Exposed nonpolar side chains and open backbone edges ask different things of a binder: the first need a complementary surface, the second need hydrogen-bond partners in register. This site on GDP-mannose 4,6-dehydratase presents both, with a helix lying beside stretches of strand and charged residues nearby. All structures and binding effects here are predicted, not measured, and may be mistaken.

Target sequence: MFQDVLELGNLNAERDWGFAGDYVRAMWQMLQQEQPDDYVIATGEKHTVREFTTLAFAHVDIHIQWVGEGLNEVGVDSSTGIVRVRVEPRYFRPAEVDLLVGDSSKARAQFNWEPSCSFQQLVQMMMDADLQSVSSER

Starting minibinder, 63 residues: MKTYRLKLQRGQNYVYDDEVVQKYLDLAKDNPKKLRQLEKGIDALRDADDEDDDEVEIEIVID

This is the structural model for those sequences.
């Protein structure tokens, strides 16, 4: 309730963020196939934690300015000067295996699977869910 | 026996929409085997969201 600063790990880390509804749809679609098979399901895009965080704060009208680097990087509300994001050393993982983006072309060809959301829409949905807290069920 | 595998490129923050999840559970309710496996796949997806893994494999077994 009174959290003043969000603590995050490596802001340069990249992820393929996905909408769980799309993945549940893929599970259903593959179960309709007569022949069992293995399918890779991914959006085909990767984005940094910094990108996600910037969009997440923008959703609530907080425009982040990133200042500093590495463990000293902070995200500052540009309108108030208030620090909103800090890198927490406990969460920072400087040794990275580069994320390889999954290739879902088999699912696309076999049962026309595609992601339903842009990255921006996904961030908006996550922020709306967190604000309502009703979609945080697990 | 039929084995389906869904391999996910793991994202950190999956967003669940209960209406979409329920839609697919409803589509499967007349086939208890598919329903059970869909439920297990959904639970596996939720468990993967708690881990910092780069790849998740969900195995679904029919018959």
């Amino acid at each position: 309730m009174f959290q003043d600063v969000l603590e995050l790990g490596n802001l340069n880390a990249e992820r393929d963020w996905g909408f769980a509804g799309d993945y549940v749809r893929a599970m259903w679609q593959m179960l309709q196939q007569e022949q069992p098979d293995d399918y890779v399901i991914a959006t085909g895009e990767k984005h940094t934690v910094r990108e996600f965080t910037t969009l997440a704060f923008a959703h609530v009208d907080i425009h982040i300015q990133w200042v500093g680097e590495g463990l000293n990087e902070v995200g500052v509300d540009s309108s108030t000067g208030i620090v909103r994001v800090r890198v927490e050393p406990r969460y920072f993982r400087p040794a990275e295996v580069d994320l390889l983006v999954g290739d879902s072309s088999k699912a696309r060809a076999q049962f026309n699977w595609e992601p339903s959301c842009s990255f921006q829409q996904l961030v908006q949905m996550m922020m709306d869910a967190d604000l309502q807290s009703v979609s945080s069920e697990r | 026996m039929k084995t389906y595998r869904l391999k996910l490129q793991r994202g950190q923050n999956y967003v669940y929409d209960d209406e979409v999840v329920q839609k697919y559970l409803d589509l499967a309710k007349d086939n208890p085997k598919k329903l059970r496996q869909l439920e297990k796949g959904i639970d596996a997806l939720r468990d993967a969201d708690d881990e910092d893994d780069d790849e998740v494999e969900i195995e679904i077994v029919i018959d």

The binder's first strand pairs with the target backbone from Asp37 to Ile41, its second strand runs past target Trp17 to Ala20, and its helices cover the target helix bearing Val24, Met27, Trp28 and Leu31. Substitutions are always in the binder. Each mutant is made from, and compared with, the parent sequence, meaning the best design so far.

Gln9→His + Tyr24→Gln comes out behind in the prediction. From its loop, binder Gln9 touches target Asp16, Ala42 and Leu99 and hydrogen-bonds to the backbone of Leu100, whereas histidine reaches only Asp16. On the binder's first helix, Gln24 still meets target Val24 and Arg25 but lacks the tyrosine's contact with Trp28. Binder Tyr14 also loses target Ala20. The cost cannot be assigned to either substitution alone, and both are dropped.

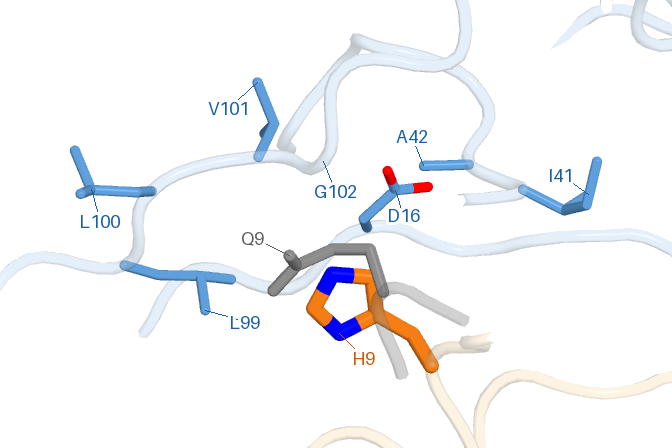
Gln9→His near target Asp16, Ala42, Leu99 and Leu100, with the old side chain gray, the new one orange and target residues blue. Throughout, dashed lines are the polar contacts of just the one model drawn; only those that persist from model to model count as bonds in the text.

Leu38→Val is disfavored by the calculation. The leucine, on the binder's second helix, rests against target Met27, and the mutant cannot be placed reliably on the target. Valine is shorter and, being branched next to the backbone, less suited to a helix, so either reach or helix stability may suffer.

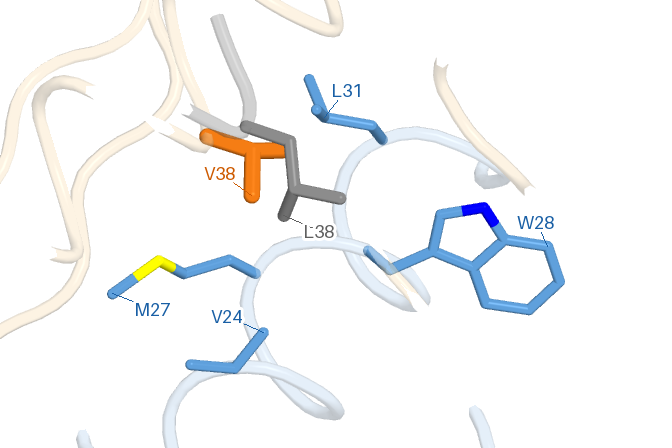
Leu38→Val with target Val24, Met27, Trp28 and Leu31.

Gln12→Ser leaves the prediction essentially unchanged. On the binder's second strand, glutamine only grazes target Arg15 and Trp17, while serine settles against both. Binder Gln9 also gains a hydrogen bond to the backbone of target Gly102. Extra contacts do not necessarily make a better design, and the parent sequence stays as it is.

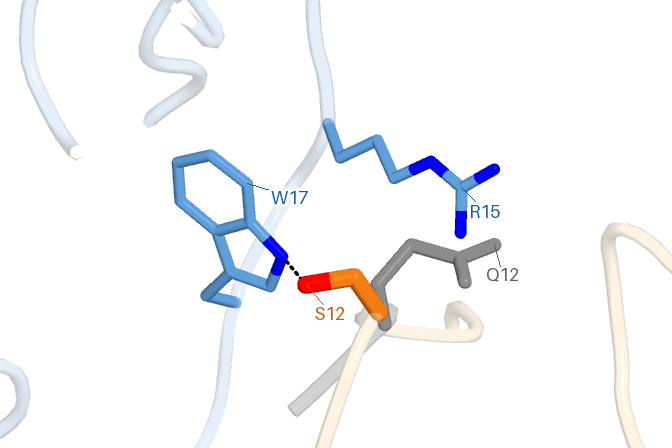
Gln12→Ser beside target Arg15 and Trp17.

With Gln37→Ser, the modelled interface improves. This glutamine on the binder's second helix has no consistent partner on the target, and serine merely brushes target Leu31. Meanwhile binder Leu6 loses target Ala26, and binder Gln9 loses target Asp16 and Leu100. The contacts do not explain the gain, but Ser37 joins the parent sequence.

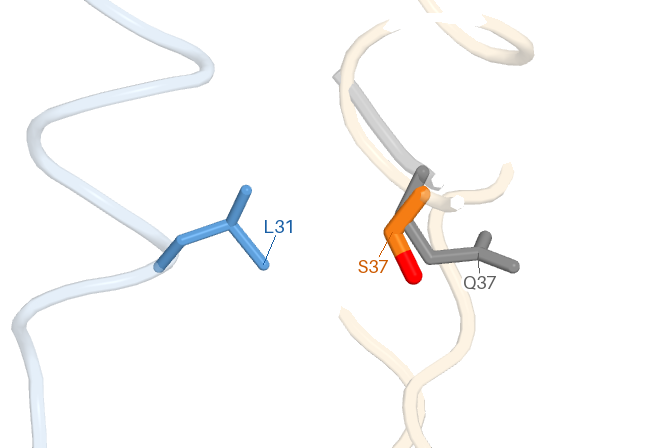
Gln37→Ser beside target Leu31.

Tyr14→Ile comes out level in the prediction. In the new parent sequence, this second-strand tyrosine makes only glancing contact with target Gly18 and Met126. Isoleucine instead lies against target Ala20, while binder Leu8 and Gln9 lose target Ile41 and Gly102, respectively. The gain and losses may cancel, and the substitution is not kept.

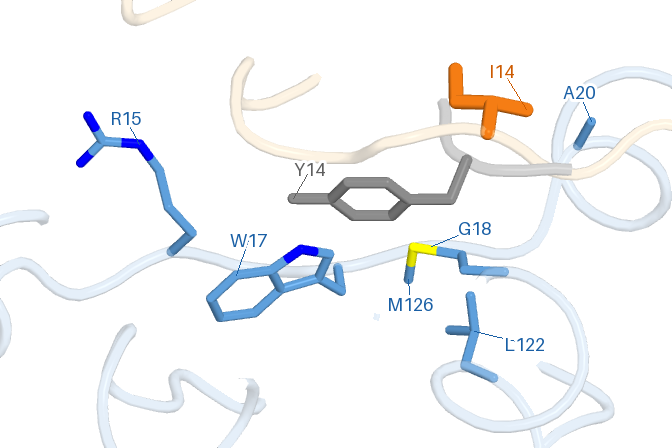
Tyr14→Ile among target Trp17, Gly18, Ala20 and Met126.

Leu6→Arg is strongly disfavored by the calculation. From the binder's first strand, leucine fits among target Met27, Met30 and Ile41. The arginine mutant has no dependable bound arrangement. A likely reason is that a charge in this nonpolar hollow must give up its water without receiving a polar partner in return.

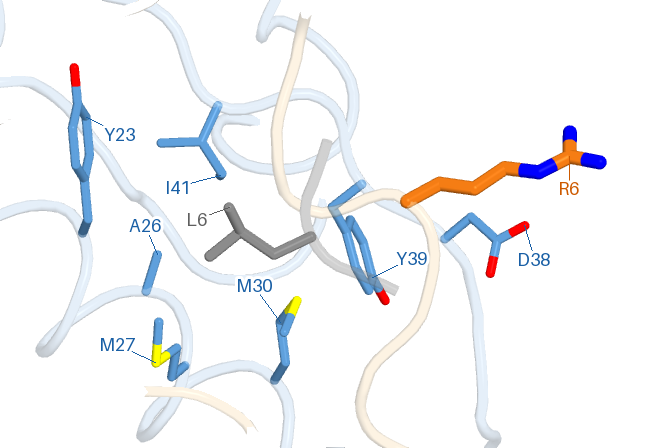
Leu6→Arg, overlaid on the parent's pose, with target Met27, Met30 and Ile41.

Gly11→Lys + Leu27→Trp falls far behind in the prediction. The loop glycine forms a backbone hydrogen bond with target Asp16. Lysine loses that bond and brings its positive charge close to target Arg15. On the binder's first helix, tryptophan extends the leucine's contact with target Trp28 to Leu31 and Gln32, although binder Lys34 stops resting on Leu31. Repulsion and lost backbone pairing plausibly outweigh the wider coverage, but the substitutions are not tested separately.

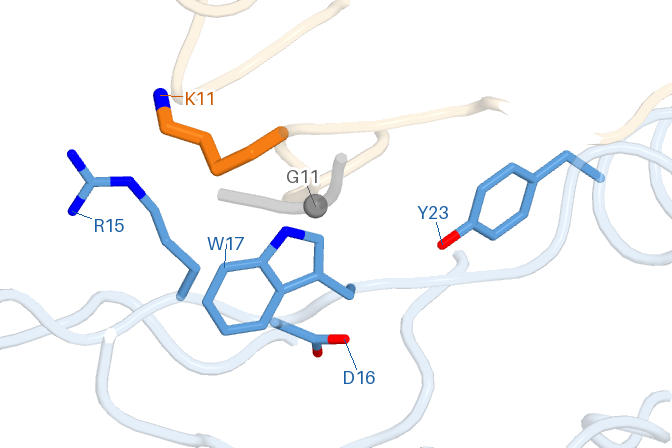
Gly11→Lys near target Arg15, Asp16, Trp17 and Tyr23.

With Lys7→Pro + Leu45→Arg, the modelled interface deteriorates sharply. In the parent sequence, the backbone of first-strand Lys7 pairs with target Tyr39 and Ile41, and second-helix Leu45 lies against target Tyr23 and Met27. No reliable complex emerges for the mutant. Either change could be responsible, since proline lacks the amide hydrogen used in strand pairing and arginine puts a charge on a nonpolar patch.

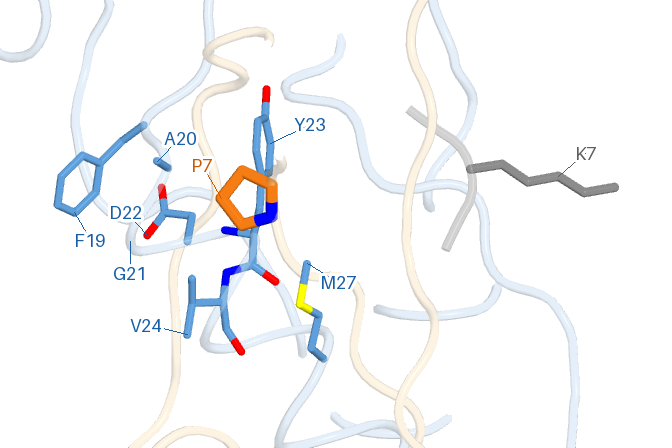
The mutant carrying Lys7→Pro, overlaid on the parent's pose, with target Ala20, Tyr23, Val24 and Met27.

Ile60→Arg comes out far behind in the prediction. The isoleucine, on the binder's third strand, covers target Met27 and Leu31. Arginine exchanges this for a hydrogen bond to the backbone of target Gln33, and the salt bridge from binder Arg5 to target Asp38 disappears. New backbone bonds form along the binder's second strand, but apparently cannot make up for these losses.

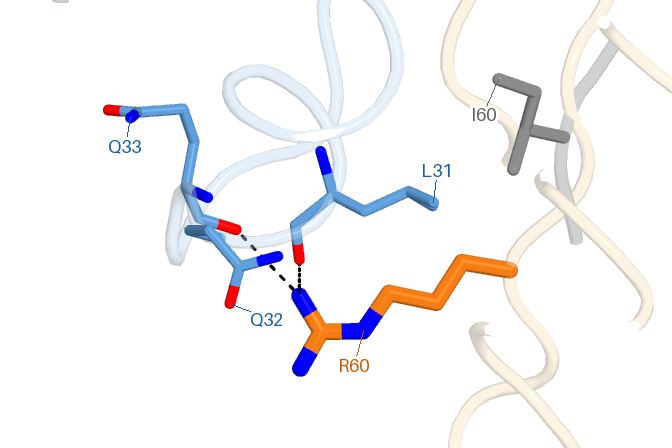
Ile60→Arg near target Leu31, Gln32 and Gln33, with the parent overlaid on the mutant's pose.

The calculation heavily disfavors Tyr16→Ile + Leu45→Lys. The loop tyrosine ordinarily touches target Ala20, and the leucine covers target Tyr23 and Met27. The mutant's placement is too uncertain to read new contacts from it. A positive charge at binder position 45 again accompanies a large setback, which suggests a need for a nonpolar residue, though each time another substitution comes with it.

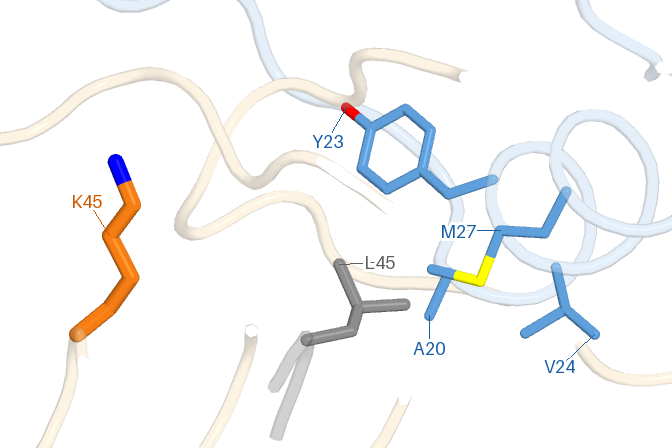
Leu45→Lys, overlaid on the parent's pose, with target Ala20, Tyr23, Val24 and Met27.

With Tyr4→Phe + Ile42→Leu, the modelled interface deteriorates greatly. First-strand Tyr4 nestles among target Met30, Leu31 and Pro36 and hydrogen-bonds to the backbone of Gln33. Phenylalanine, which lacks the hydroxyl, holds no lasting target contact. On the binder's second helix, Ile42 sits against target Val24, whereas leucine only skims Val24 and Met27. Seemingly conservative substitutions can together unsettle an interface, perhaps here by removing a polar anchor while reshaping a close fit.

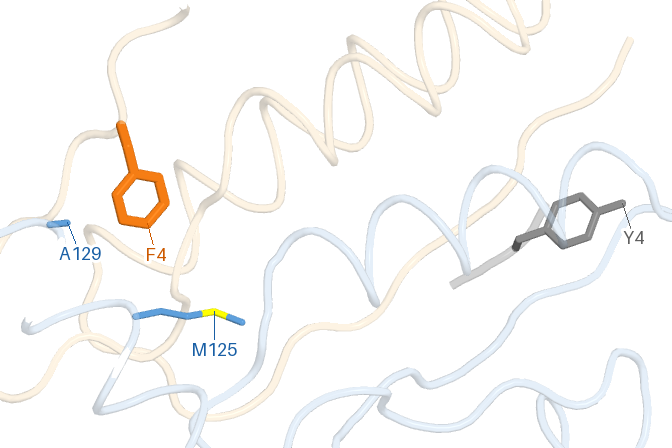
Tyr4→Phe, with the parent overlaid on the mutant's pose and target Met125 and Ala129 drawn.

Tyr14→Phe comes out ahead in the prediction. Where tyrosine lightly touches target Gly18 and Met126, phenylalanine lies against Gly18, Ala20 and Tyr23. Its binder neighbors Asn13 and Val15 gain backbone hydrogen bonds to target Asp16 and Gly18, respectively, although binder Leu8 loses target Ile41 and binder Lys34 loses its bond to target Leu31. A ring without the hydroxyl may seat better and let the strands pair more fully, which isoleucine here does not achieve. Phe14 is carried forward alongside Ser37.

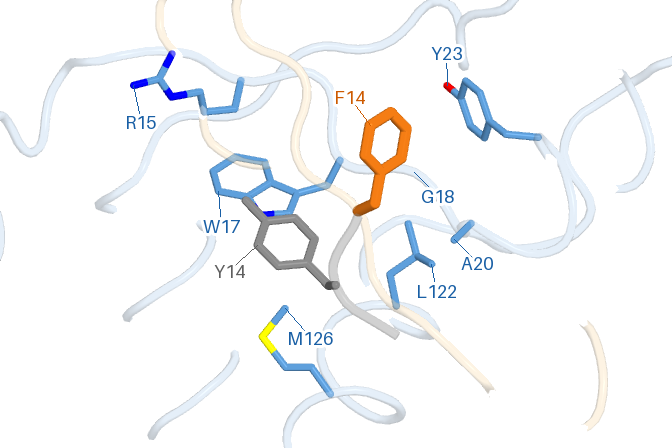
Tyr14→Phe among target Gly18, Ala20, Tyr23 and Met126.

The calculation is indifferent to Lys7→His. Histidine preserves the backbone bonds to target Tyr39 and Ile41 and the contact with Val40, while leaning on Tyr39 in place of Asp38. This position appears to work mainly through its backbone, which would also fit the setback of the proline-containing mutant. The parent sequence keeps lysine.

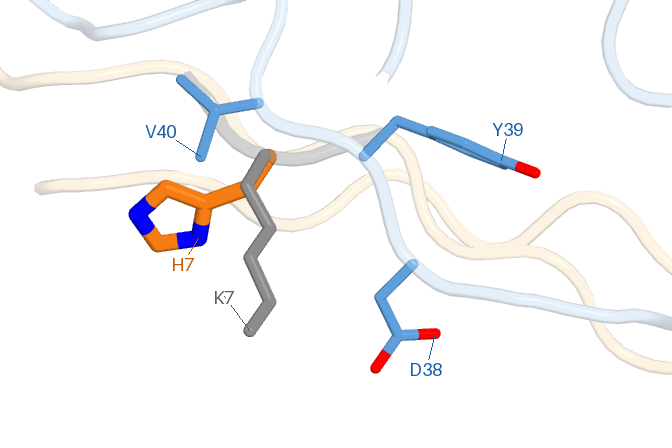
Lys7→His beside target Asp38, Tyr39 and Val40.

Leu8→Phe + Leu45→Asn lands far behind in the prediction. On the binder's first strand, phenylalanine meets target Tyr23 just as leucine does. Binder Leu45 now covers target Ala20, Tyr23 and Met27, all of which the polar asparagine scarcely reaches. The backbone bond from binder Gly11 to target Asp16 is lost too. Even uncharged polarity may be unwelcome at position 45, though the bulkier residue 8 could contribute.

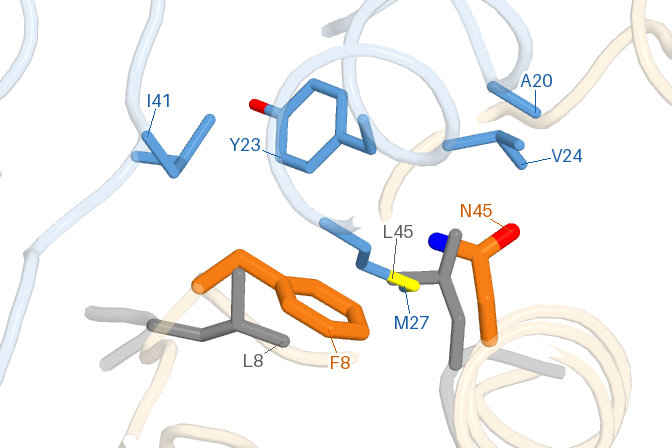
Leu8→Phe + Leu45→Asn with target Ala20, Tyr23, Met27 and Ile41.

Leu6→Phe + Ile60→Glu is disfavored by a wide margin in the calculation. Phenylalanine retains the leucine's contacts with target Met27, Met30 and Ile41 and adds Tyr23. Glutamate loses target Met27 and hardly meets Leu31, and binder Arg5 again loses its salt bridge to target Asp38. Given the arginine result, charge at binder position 60 is a likely culprit, but crowding by the new ring cannot be excluded.

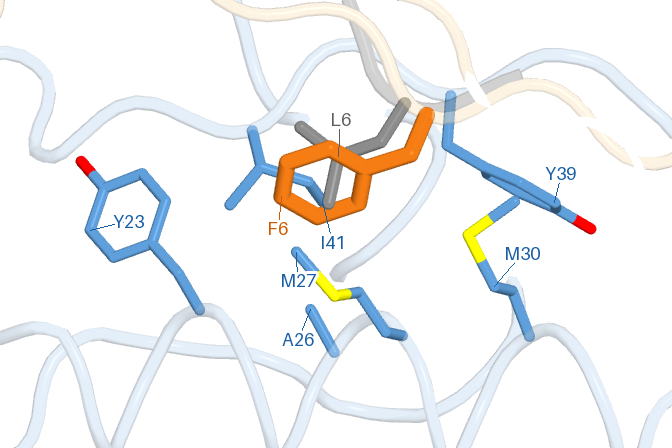
Leu6→Phe among target Tyr23, Met27, Met30 and Ile41.

With Leu27→Asn, the modelled interface holds steady. The leucine's contact with target Trp28 dwindles to a light touch, and binder Asp53 comes near the similarly charged target Glu96. That neither change registers suggests that binder position 27 contributes little. The substitution is not adopted.

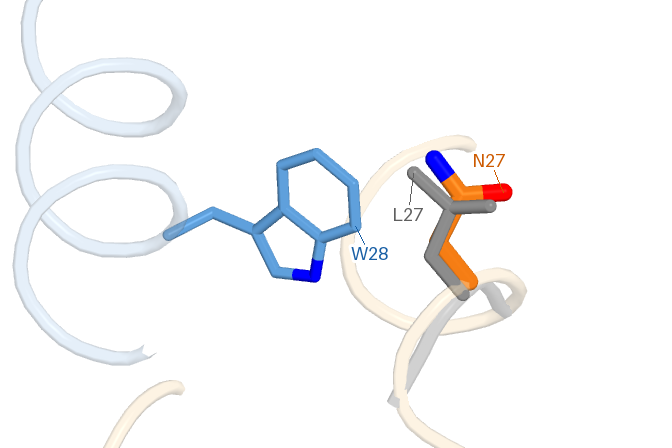
Leu27→Asn beside target Trp28.

Tyr24→Arg roughly ties with the parent sequence in the prediction. Arginine keeps contact with target Val24 and Arg25, despite sharing the latter's charge, and gives up Trp28. Its long aliphatic stem may stand in for part of the ring. Tyrosine stays, but its contact with target Trp28 looks dispensable, so that loss alone is a weak explanation for the earlier Gln9→His + Tyr24→Gln result.

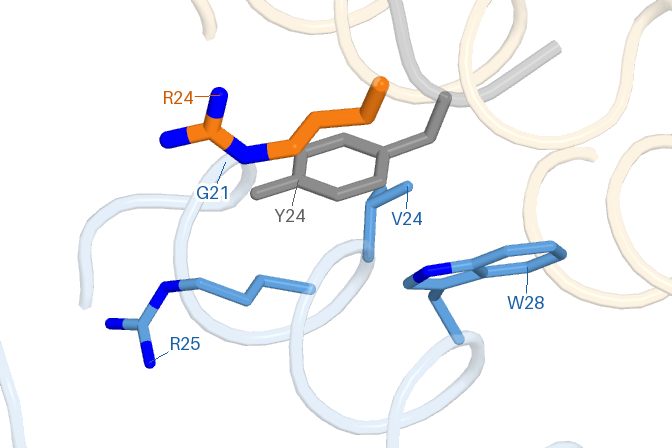
Tyr24→Arg near target Gly21, Val24, Arg25 and Trp28.

Tyr16→Trp + Ala28→Leu is favored by the calculation. The partners are unchanged: binder loop residue 16 touches target Ala20, and first-helix residue 28 touches target Trp28. Binder Lys34 regains its hydrogen bond to the backbone of target Leu31, while binder Leu45 loses target Ala20. The larger side chains may bury more surface against the same partners, though neither can be credited individually. Both enter the parent sequence.

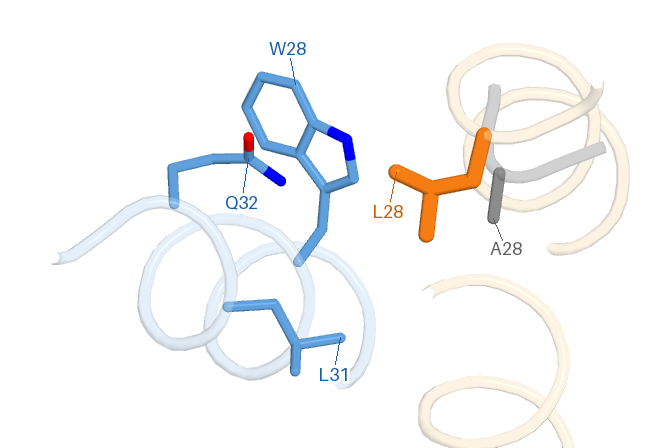
Ala28→Leu near target Trp28, Leu31 and Gln32.

The best design overall carries Tyr14→Phe + Tyr16→Trp + Ala28→Leu + Gln37→Ser. It comes out far ahead of the starting design in the prediction, and its interface is modelled with confidence.

Final sequence: MKTYRLKLQRGQNFVWDDEVVQKYLDLLKDNPKKLRSLEKGIDALRDADDEDDDEVEIEIVID

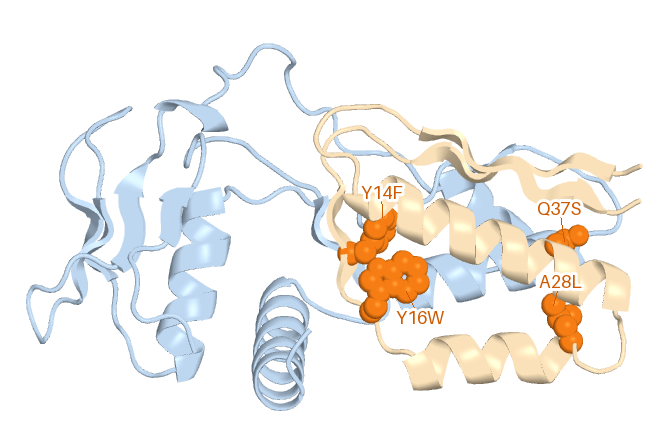
The whole final complex, with the target pale blue, the binder pale orange and the side chains that differ from the start as orange spheres.

Against this target, the predictions favor a binder that pairs with both backbone edges and keeps the surface facing the helix nonpolar. Binder Arg5 and Lys7 pair with target Asp37, Tyr39 and Ile41, while binder Gly11, Asn13 and Val15 pair with target Asp16, Gly18 and Ala20. Binder Leu6, Leu38, Ile42, Leu45 and Ile60 supply aliphatic side chains of suitable length and shape around target Val24, Met27, Met30 and Leu31. The preferred rings are a hydrogen-bonding tyrosine at binder position 4 and a plain phenylalanine at 14. Binder Trp16 and Leu28 are favored as a pair, and Ser37 helps for reasons the contacts leave unclear. Positions 7, 12, 24 and 27 each tolerate at least one alternative side chain.

The predictions argue against arginine at binder position 6 or 60 and against shortening Leu38 to valine. On the less direct evidence of paired substitutions, they also discourage polar or charged residues at 45, glutamate at 60, proline at 7, lysine at 11 beside target Arg15, and changing Tyr4 and Ile42 together.